# Tuning a nanobody against a Rap1a/Tai family immunity protein

The target is a Rap1a/Tai family immunity protein from Lamprocystis: MSPTIRSSALATALIAVMSLSAPASAVDDSSFNYETTKDLLAVCAAGMDAQAQVAAAFGCRAFIEATVQYHDAISDRKKLKRLICYPKGATIAGARDVFLAWGQKNADNTKQMNELPVVGLVRSLAQAYPCR

The starting binder is a 115-residue nanobody: QVQLQESGGGLVQAGGSLRLSCAASGSISSNYLGTWYRQAPGKQREWVATMYIDGDGSYASSVEGRFTLSRDNAKNTVYLQMNSLKPEDTAVYYCNLIVNGVSYWGQGTQVTVSS

In silico complex, binder last:
């Protein structure tokens, strides 16, 4: 099995070199599948550099906007108790920055980081803007 | 409309202390959320600490026990008290205030910790 061992050793050495260039918080293509709260946090964090990360910036903004609109529409139509009570004039950028700060505080909470993105987003906004 | 002025940075020896201030130019309500970030040369921006509207604070593990958030609502100011400073705390520190749901960013203040 010598060729396999040498190939593995060469691949390991190349992977080690590649790991020197791997960023700690880089967004990747799988983040844009929006499978978890961690994915949305990565997209929103990358999107703060909107000039260099146009897709992430628009993805974050669109996701937050859609979540807010759905929460409000369902609450109004179903007469359900609202989870989030925004101050007048609140912005999507404000909501993003609330979510990012919440994500940093909770980064080690594996259960919450693996929830659906809308769950983490709503949780963060409800903690910032509770309805009494 | 709200403008932030960060201050209190500078050069300090390891083990020393600094207090950073983030003062808002206009009136801010009790609805603000204050966060400190830092960025060392060649590194990504790192979260340091957040103070929530209820006064609850949370800290990155790298600074917990050494850094303390506080605020003075009469002065519209959030403070970061930094004790037991280490060379790895050297960075530009940025304040982010969220006032009535609107996000504001400061220009940054340099903190340099010499060994």
């Amino acid at each position: 099995m010598s060729p396999t061992i040498r190939s593995s050793a060469l691949a390991t050495a190349l992977i080690a070199v590649m790991s020197l260039s791997a960023p700690a918080s880089a967004v990747d293509d799988s983040s844009f599948n929006y499978e978890t709260t961690k994915d949305l946090l990565a997209v929103c964090a990358a999107g703060m550099d909107a000039q260099a990360q146009v897709a992430a910036a628009f993805g974050c903004r669109a996701f937050i906007e859609a979540t807010v609109q759905y929460h409000d529409a369902i609450s109004d139509r179903k007469k359900l108790k609202r989870l989030i009570c925004y101050p007048k004039g609140a912005t999507i950028a404000g909501a993003r920055d609330v979510f990012l700060a919440w994500g940093q505080k909770n980064a080690d909470n594996t259960k919450q980081m693996n929830e659906l993105p809308v769950v983490g987003l709503v949780r963060s906004l409800a903690q910032a803007y509770p309805c009494r | 409309q709200v403008q932030l002025q960060e201050s209190g940075g500078g050069l300090v020896q390891a083990g020393g202390s600094l207090r950073l201030s983030c003062a808002a130019s206009g009136s801010i309500s009790s609805n603000y959320l204050g966060t400190w970030y830092r960025q060392a040369p060649g590194k990504q921006r790192e979260w340091v600490a957040t103070m929530y509207i209820d006064g609850d604070g949370s800290y990155a593990s790298s600074v917990e026990g050494r850094f303390t958030l506080s605020r003075d609502n009469a002065k519209n100011t959030v403070y970061l008290q930094m004790n037991s400073l280490k060379p790895e705390d050297t960075a530009v520190y940025y304040c982010n205030l969220i006032v009535n749901g609107v996000s504001y960013w400061g220009q940054g203040t340099q903190v340099t910790v010499s060994s």

The site is a mostly helical surface with flanking loops. The nanobody's CDR3 lies along target Thr91, Asp97 and Val98, its CDR2 reaches target Lys105, and its framework meets target Ser25, Met48 and Gln104. Numbering runs sequentially along each chain, with no antibody scheme.

Nothing here is measured in the lab: every structure and every effect comes from computation. Each variant is compared with the parent sequence, meaning the best design up to that point.

## G101R

G101R is predicted to weaken binding sharply. Binder Gly101, in CDR3, hydrogen-bonds through its backbone to target Thr91, including a main-chain pairing. With arginine, the model cannot place the nanobody reliably. Such a close backbone approach probably leaves little room for a side chain.

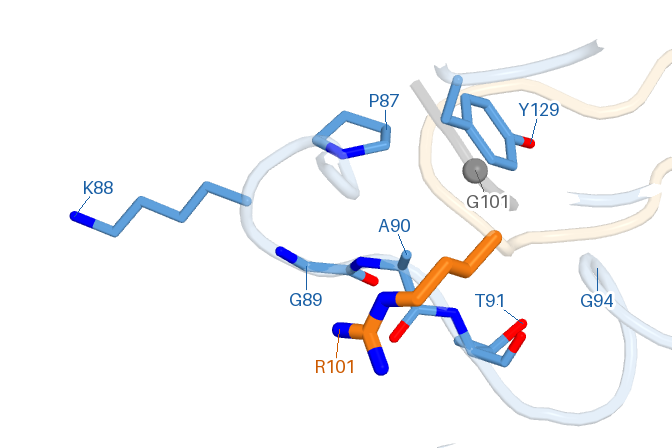
G101R overlaid on the parent pose near target Thr91 and Tyr129, with the old side chain gray, the new one orange and target residues blue. The close-ups each come from a single predicted structure, whose polar contacts are dashed; the text follows the consensus of the predictions, so the two can differ.

## I98F and N100S

With I98F and N100S together, computed binding drops steeply. In the parent's CDR3, Ile98 rests against target Asp97 and Val98, while Asn100 only grazes the target loop from Pro87 to Ala90. The variant has no dependable binding mode. A phenyl ring may crowd the helix, but the swaps cannot be separated.

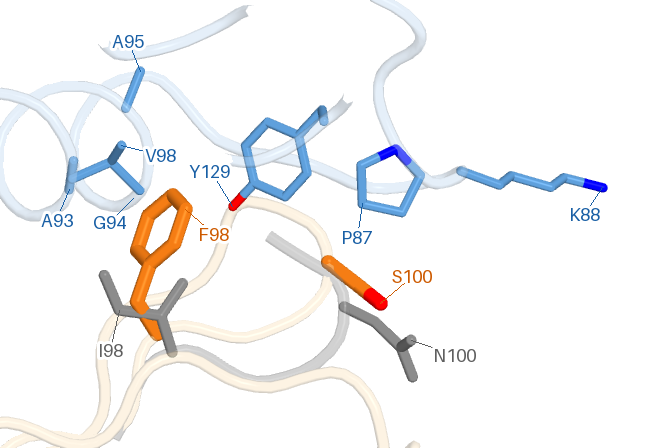
I98F and N100S overlaid on the parent pose, with target Pro87, Gly94 and Val98.

## S58G and I98R

Pairing S58G with I98R is predicted to impair binding severely. Binder Ser58, in CDR2, touches target Lys105, and glycine removes that side chain. Arginine brings a long, charged group to where Ile98 meets target Val98. Either could explain why no convincing complex emerges.

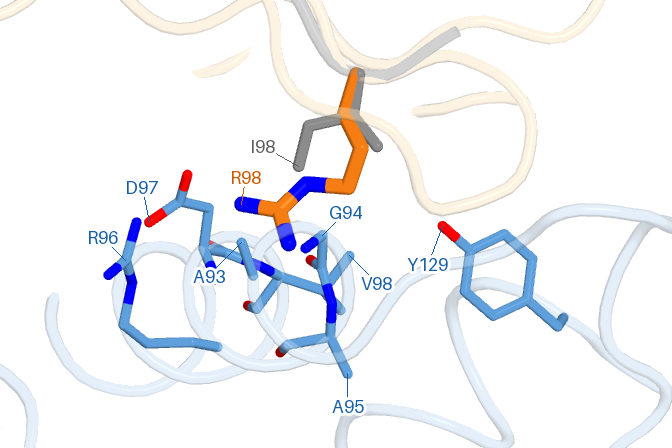
I98R overlaid on the parent pose, among target Gly94, Asp97 and Val98.

## D56Y and I98F

Computed binding falls a long way with D56Y and I98F, and the nanobody's placement becomes uncertain. Binder Asp56, in CDR2, has no consistent target partner in this parent. Enlarging binder residue 98 is the common thread with the previous two variants, which suggests crowding, although each carries another swap.

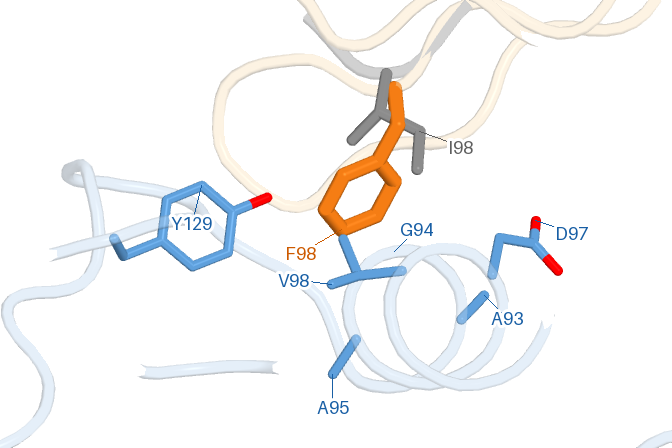
I98F overlaid on the parent pose, beside target Gly94, Asp97 and Val98.

## S103N

S103N is predicted to weaken binding greatly. Binder Ser103, in CDR3, sits against target Asp97 and hydrogen-bonds to it. Asparagine can donate a hydrogen bond too, yet the model finds no trustworthy arrangement. Its amide probably reaches too far for this spacing.

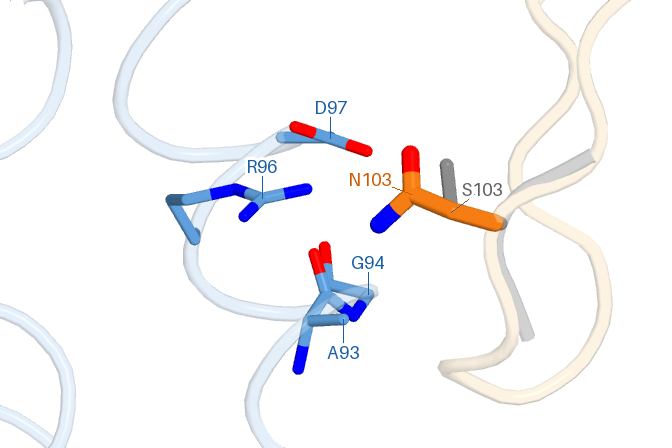
S103N overlaid on the parent pose, facing target Ala93, Arg96 and Asp97.

## S103T

For S103T, computed binding also goes far down. Threonine keeps the hydroxyl that binder Ser103 offers target Asp97, but the complex is no longer well defined. The extra methyl may clash or turn the hydroxyl away, so size seems to matter alongside chemistry.

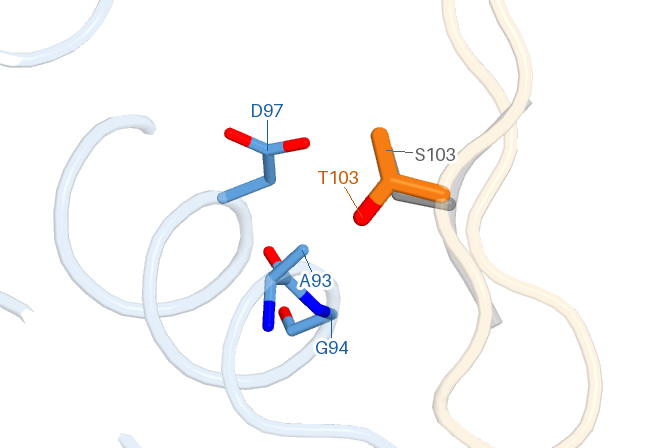
S103T overlaid on the parent pose, next to target Ala93, Gly94 and Asp97.

## N100H

N100H is predicted to impair binding heavily. Like asparagine, histidine only brushes the target loop around Pro87. Elsewhere, binder Tyr52 gains a hydrogen bond to the backbone of target Ala101, but binder Trp47 leaves target Lys105, binder Trp105 loses its bond to target Asp97, and binder Gly101 loses part of its bonding to target Thr91. The ring may disturb CDR3, though its own contacts do not explain so large a drop.

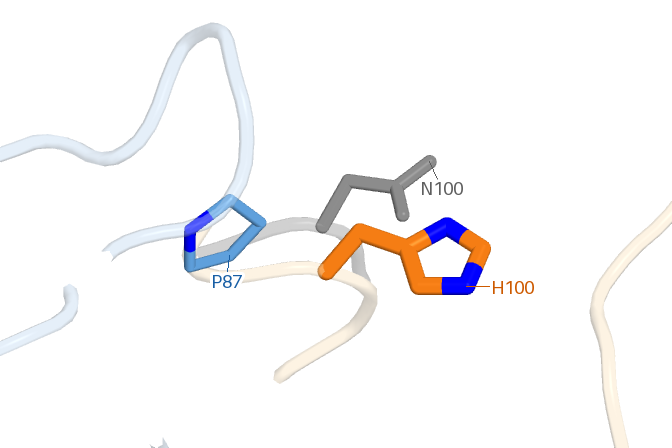
N100H beside target Pro87.

## D56Q and G101Y

Combining D56Q with G101Y sends computed binding sharply down, with no reliable docking. Glutamine removes a charge from a CDR2 residue lacking a regular partner, while tyrosine adds a large ring where binder Gly101 pairs with target Thr91. The ring is the likelier cause, but is not tested alone.

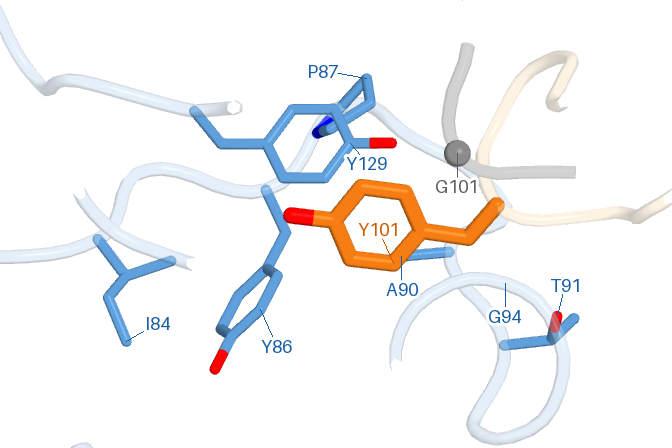
G101Y near target Tyr86, Thr91 and Tyr129.

## S103K

A large weakening of binding is predicted for S103K. Lysine could in principle replace binder Ser103's hydrogen bond to target Asp97 with a salt bridge, but no credible complex forms in the model. Complementary charge apparently cannot compensate for so much added length.

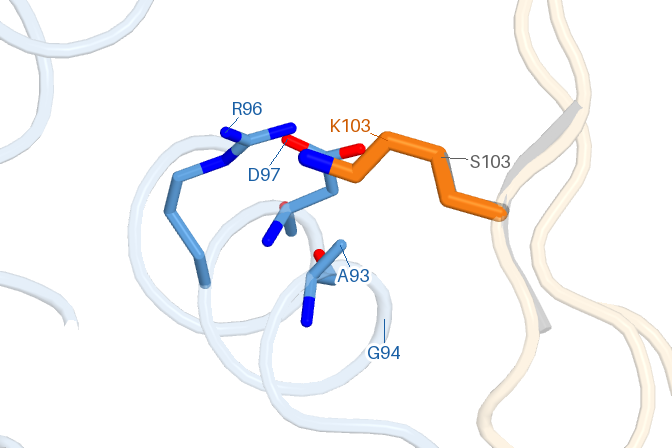
S103K overlaid on the parent pose, with target Ala93, Arg96 and Asp97.

## G101S

G101S is predicted to impair binding drastically. Serine is a small addition, yet the pose that pairs binder Gly101 with target Thr91 can no longer be trusted. The loop may need glycine's backbone freedom as well as its small size. The starting design remains the parent sequence.

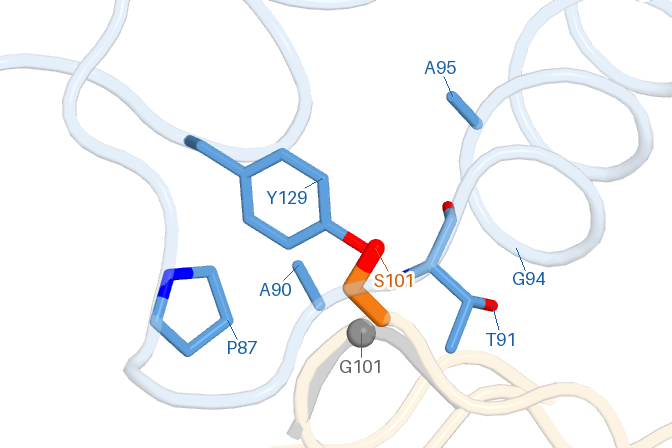
G101S overlaid on the parent pose, near target Ala90, Thr91 and Gly94.

## I98V

I98V is predicted to strengthen binding. One carbon shorter, the binder's valine nestles against target Gly94 instead of target Asp97 and Val98. Binder Tyr37 now reaches target Met48, and binder Tyr52 lies against target Ala101 and hydrogen-bonds to its backbone. In exchange, binder Trp47 leaves target Lys105, binder Ser103 sits less snugly on target Asp97, and binder Trp105 loses its bond to that aspartate.

A smaller hydrophobic group plausibly lets the nanobody settle better against the helix, consistent with the earlier variants bearing larger residues here. This becomes the parent sequence.

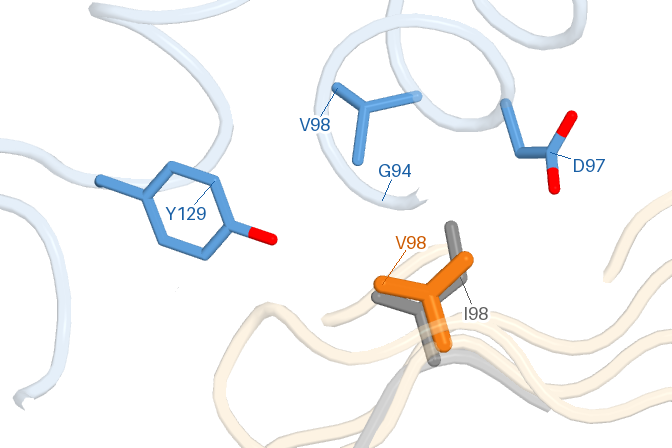
I98V against target Gly94, Asp97 and Val98.

## I53M and G101Y

Computed binding goes down with I53M and G101Y. In CDR2, methionine extends binder Ile53's contact with target Ala128 to target Tyr129. The new tyrosine keeps the main-chain pairing with target Thr91, wedges among target Tyr86, Ala90, Ala95, Val98, Leu125 and Tyr129, and hydrogen-bonds to the Leu125 backbone.

The pose shifts, however. The backbones of binder Asn31, Val98 and Asn100 bond to target Tyr129, while binder Asn96 loses its bond to target Asp97 and binder Ser103 leaves target Ala93. The ring seems to fit only at a cost to the helix contacts, though methionine may share responsibility. Neither swap is kept.

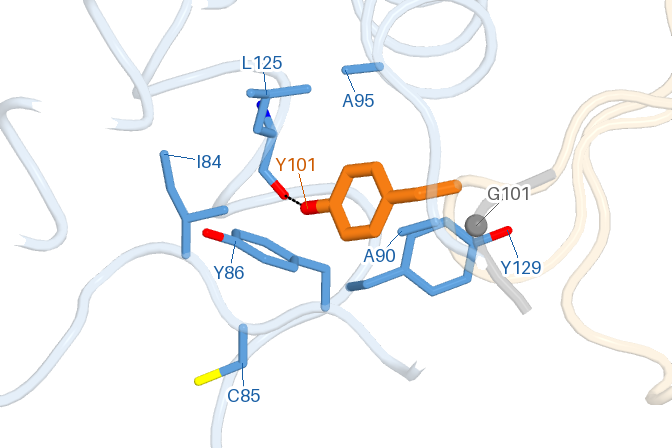
G101Y among target Tyr86, Ala95, Leu125 and Tyr129.

## G34A

G34A is predicted to improve binding. Neither glycine nor alanine at this CDR1 position makes lasting contact with the target, and the only interface change is that binder Ile53 eases away from target Ala128. The contacts do not explain the gain; alanine may steady the nanobody's own backbone. The swap joins I98V in the parent sequence.

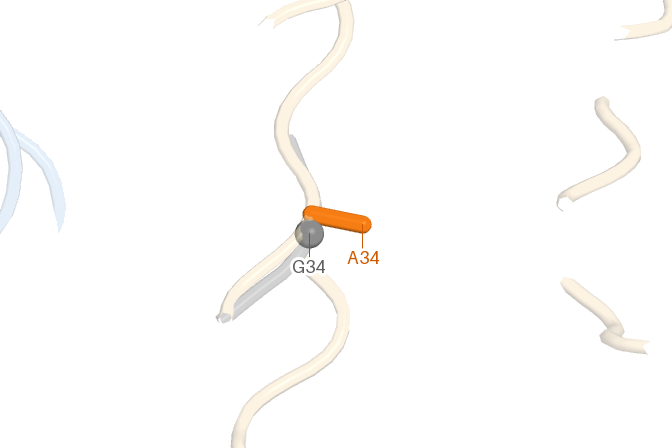
G34A, with no target residue close enough to draw.

## I53L and G57I

With I53L and G57I, both in CDR2, computed binding goes up. Where binder Ile53 skims target Ala128, leucine rests against both Ala128 and Tyr129, a suitable surface for an aliphatic group. Binder residue 57 stays clear of the target before and after, and binder Trp105 regains its hydrogen bond to target Asp97. This variant alone cannot assign the credit, and both swaps carry forward.

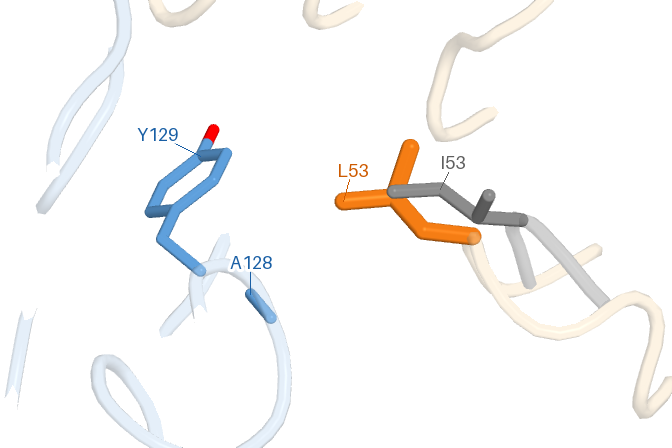
I53L beside target Ala128 and Tyr129.

## L53I

Reverting with L53I leaves computed binding about the same. The binder's isoleucine keeps the contact with target Ala128 and gives up target Tyr129, so that extra contact seems to matter little. This points to G57I as the likelier source of the previous gain, perhaps through shaping CDR2. The parent sequence keeps leucine.

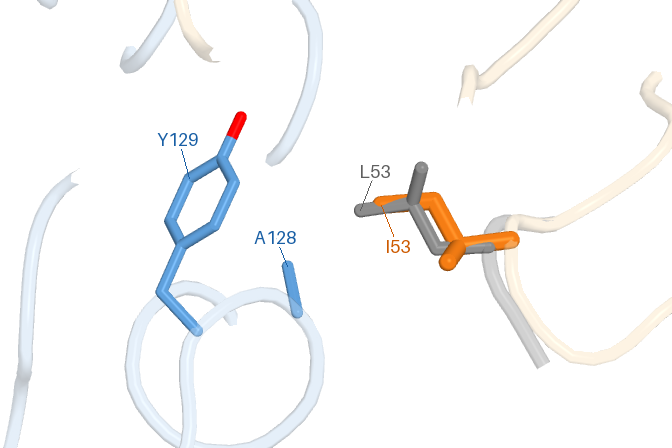
L53I next to target Ala128 and Tyr129.

## N100D

N100D makes no appreciable difference to predicted binding. Like binder Asn100, aspartate only skirts target Pro87, Lys88 and Ala90, and it forms no salt bridge with the lysine. The charge appears too loosely placed to help, and the swap is not kept.

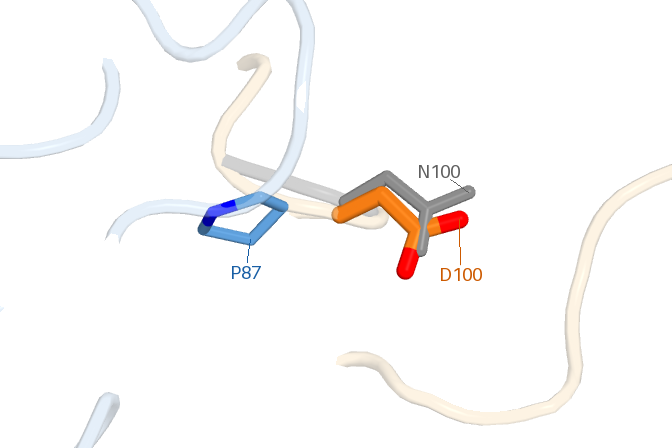
N100D near target Pro87.

## N100G

Computed binding holds roughly steady with N100G. The same faint contact with target Pro87, Lys88 and Ala90 persists without a side chain, so binder Asn100's amide seems dispensable. Histidine's penalty, seen in an earlier parent, may therefore reflect added bulk. The parent sequence is unchanged.

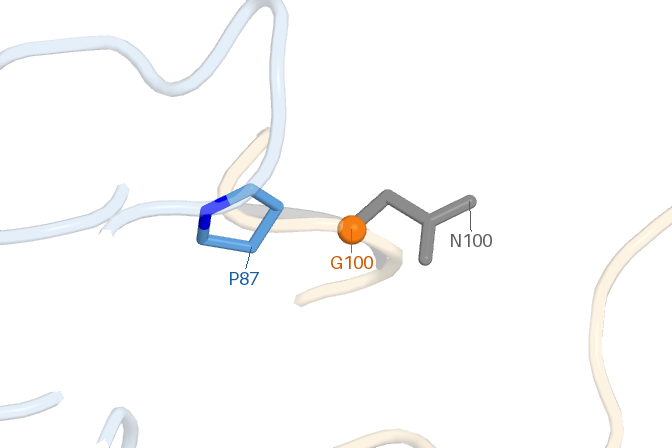
N100G alongside target Pro87.

## The resulting design

The best design carries G34A, I53L, G57I and I98V: QVQLQESGGGLVQAGGSLRLSCAASGSISSNYLATWYRQAPGKQREWVATMYLDGDISYASSVEGRFTLSRDNAKNTVYLQMNSLKPEDTAVYYCNLVVNGVSYWGQGTQVTVSS

It is predicted to bind far more strongly than the starting nanobody, and its interface is modelled with confidence.

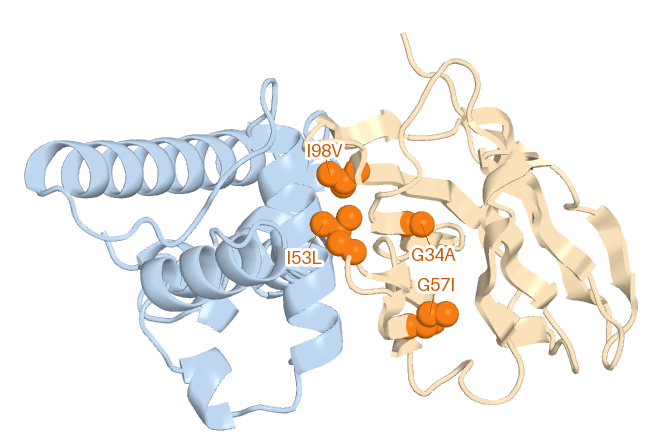
The final complex, with the target pale blue, the binder pale orange and side chains that differ from the start as orange spheres.

## What this target wants

The predictions favor a compact CDR3 lying close to the target helix. That means glycine at binder 101 for backbone pairing with target Thr91, a small hydrophobic valine at 98 against target Gly94, and serine at 103 beside target Ala93. Binder Ser103, Asn96 and Trp105 all hydrogen-bond to target Asp97.

Around this core, binder Tyr37, Arg45 and Trp105 enclose target Met48, and binder Leu33 covers target Val98 and Ala101. Binder Tyr52 lies along target Ala101 and Lys105, while binder Asp56 forms a salt bridge with that lysine. Binder Trp47 meets target Gln104, and binder Gln44 bonds to target Ser25 and Ala26. These roles are modelled but not tested individually.

Leucine and isoleucine serve about equally at binder 53, against target Ala128. Away from direct contact, the predictions favor alanine at binder 34 and probably isoleucine at 57. They argue against added bulk in CDR3: replacing Gly101, enlarging Ser103 even to threonine, putting histidine at 100 and, less certainly, putting large residues at 98.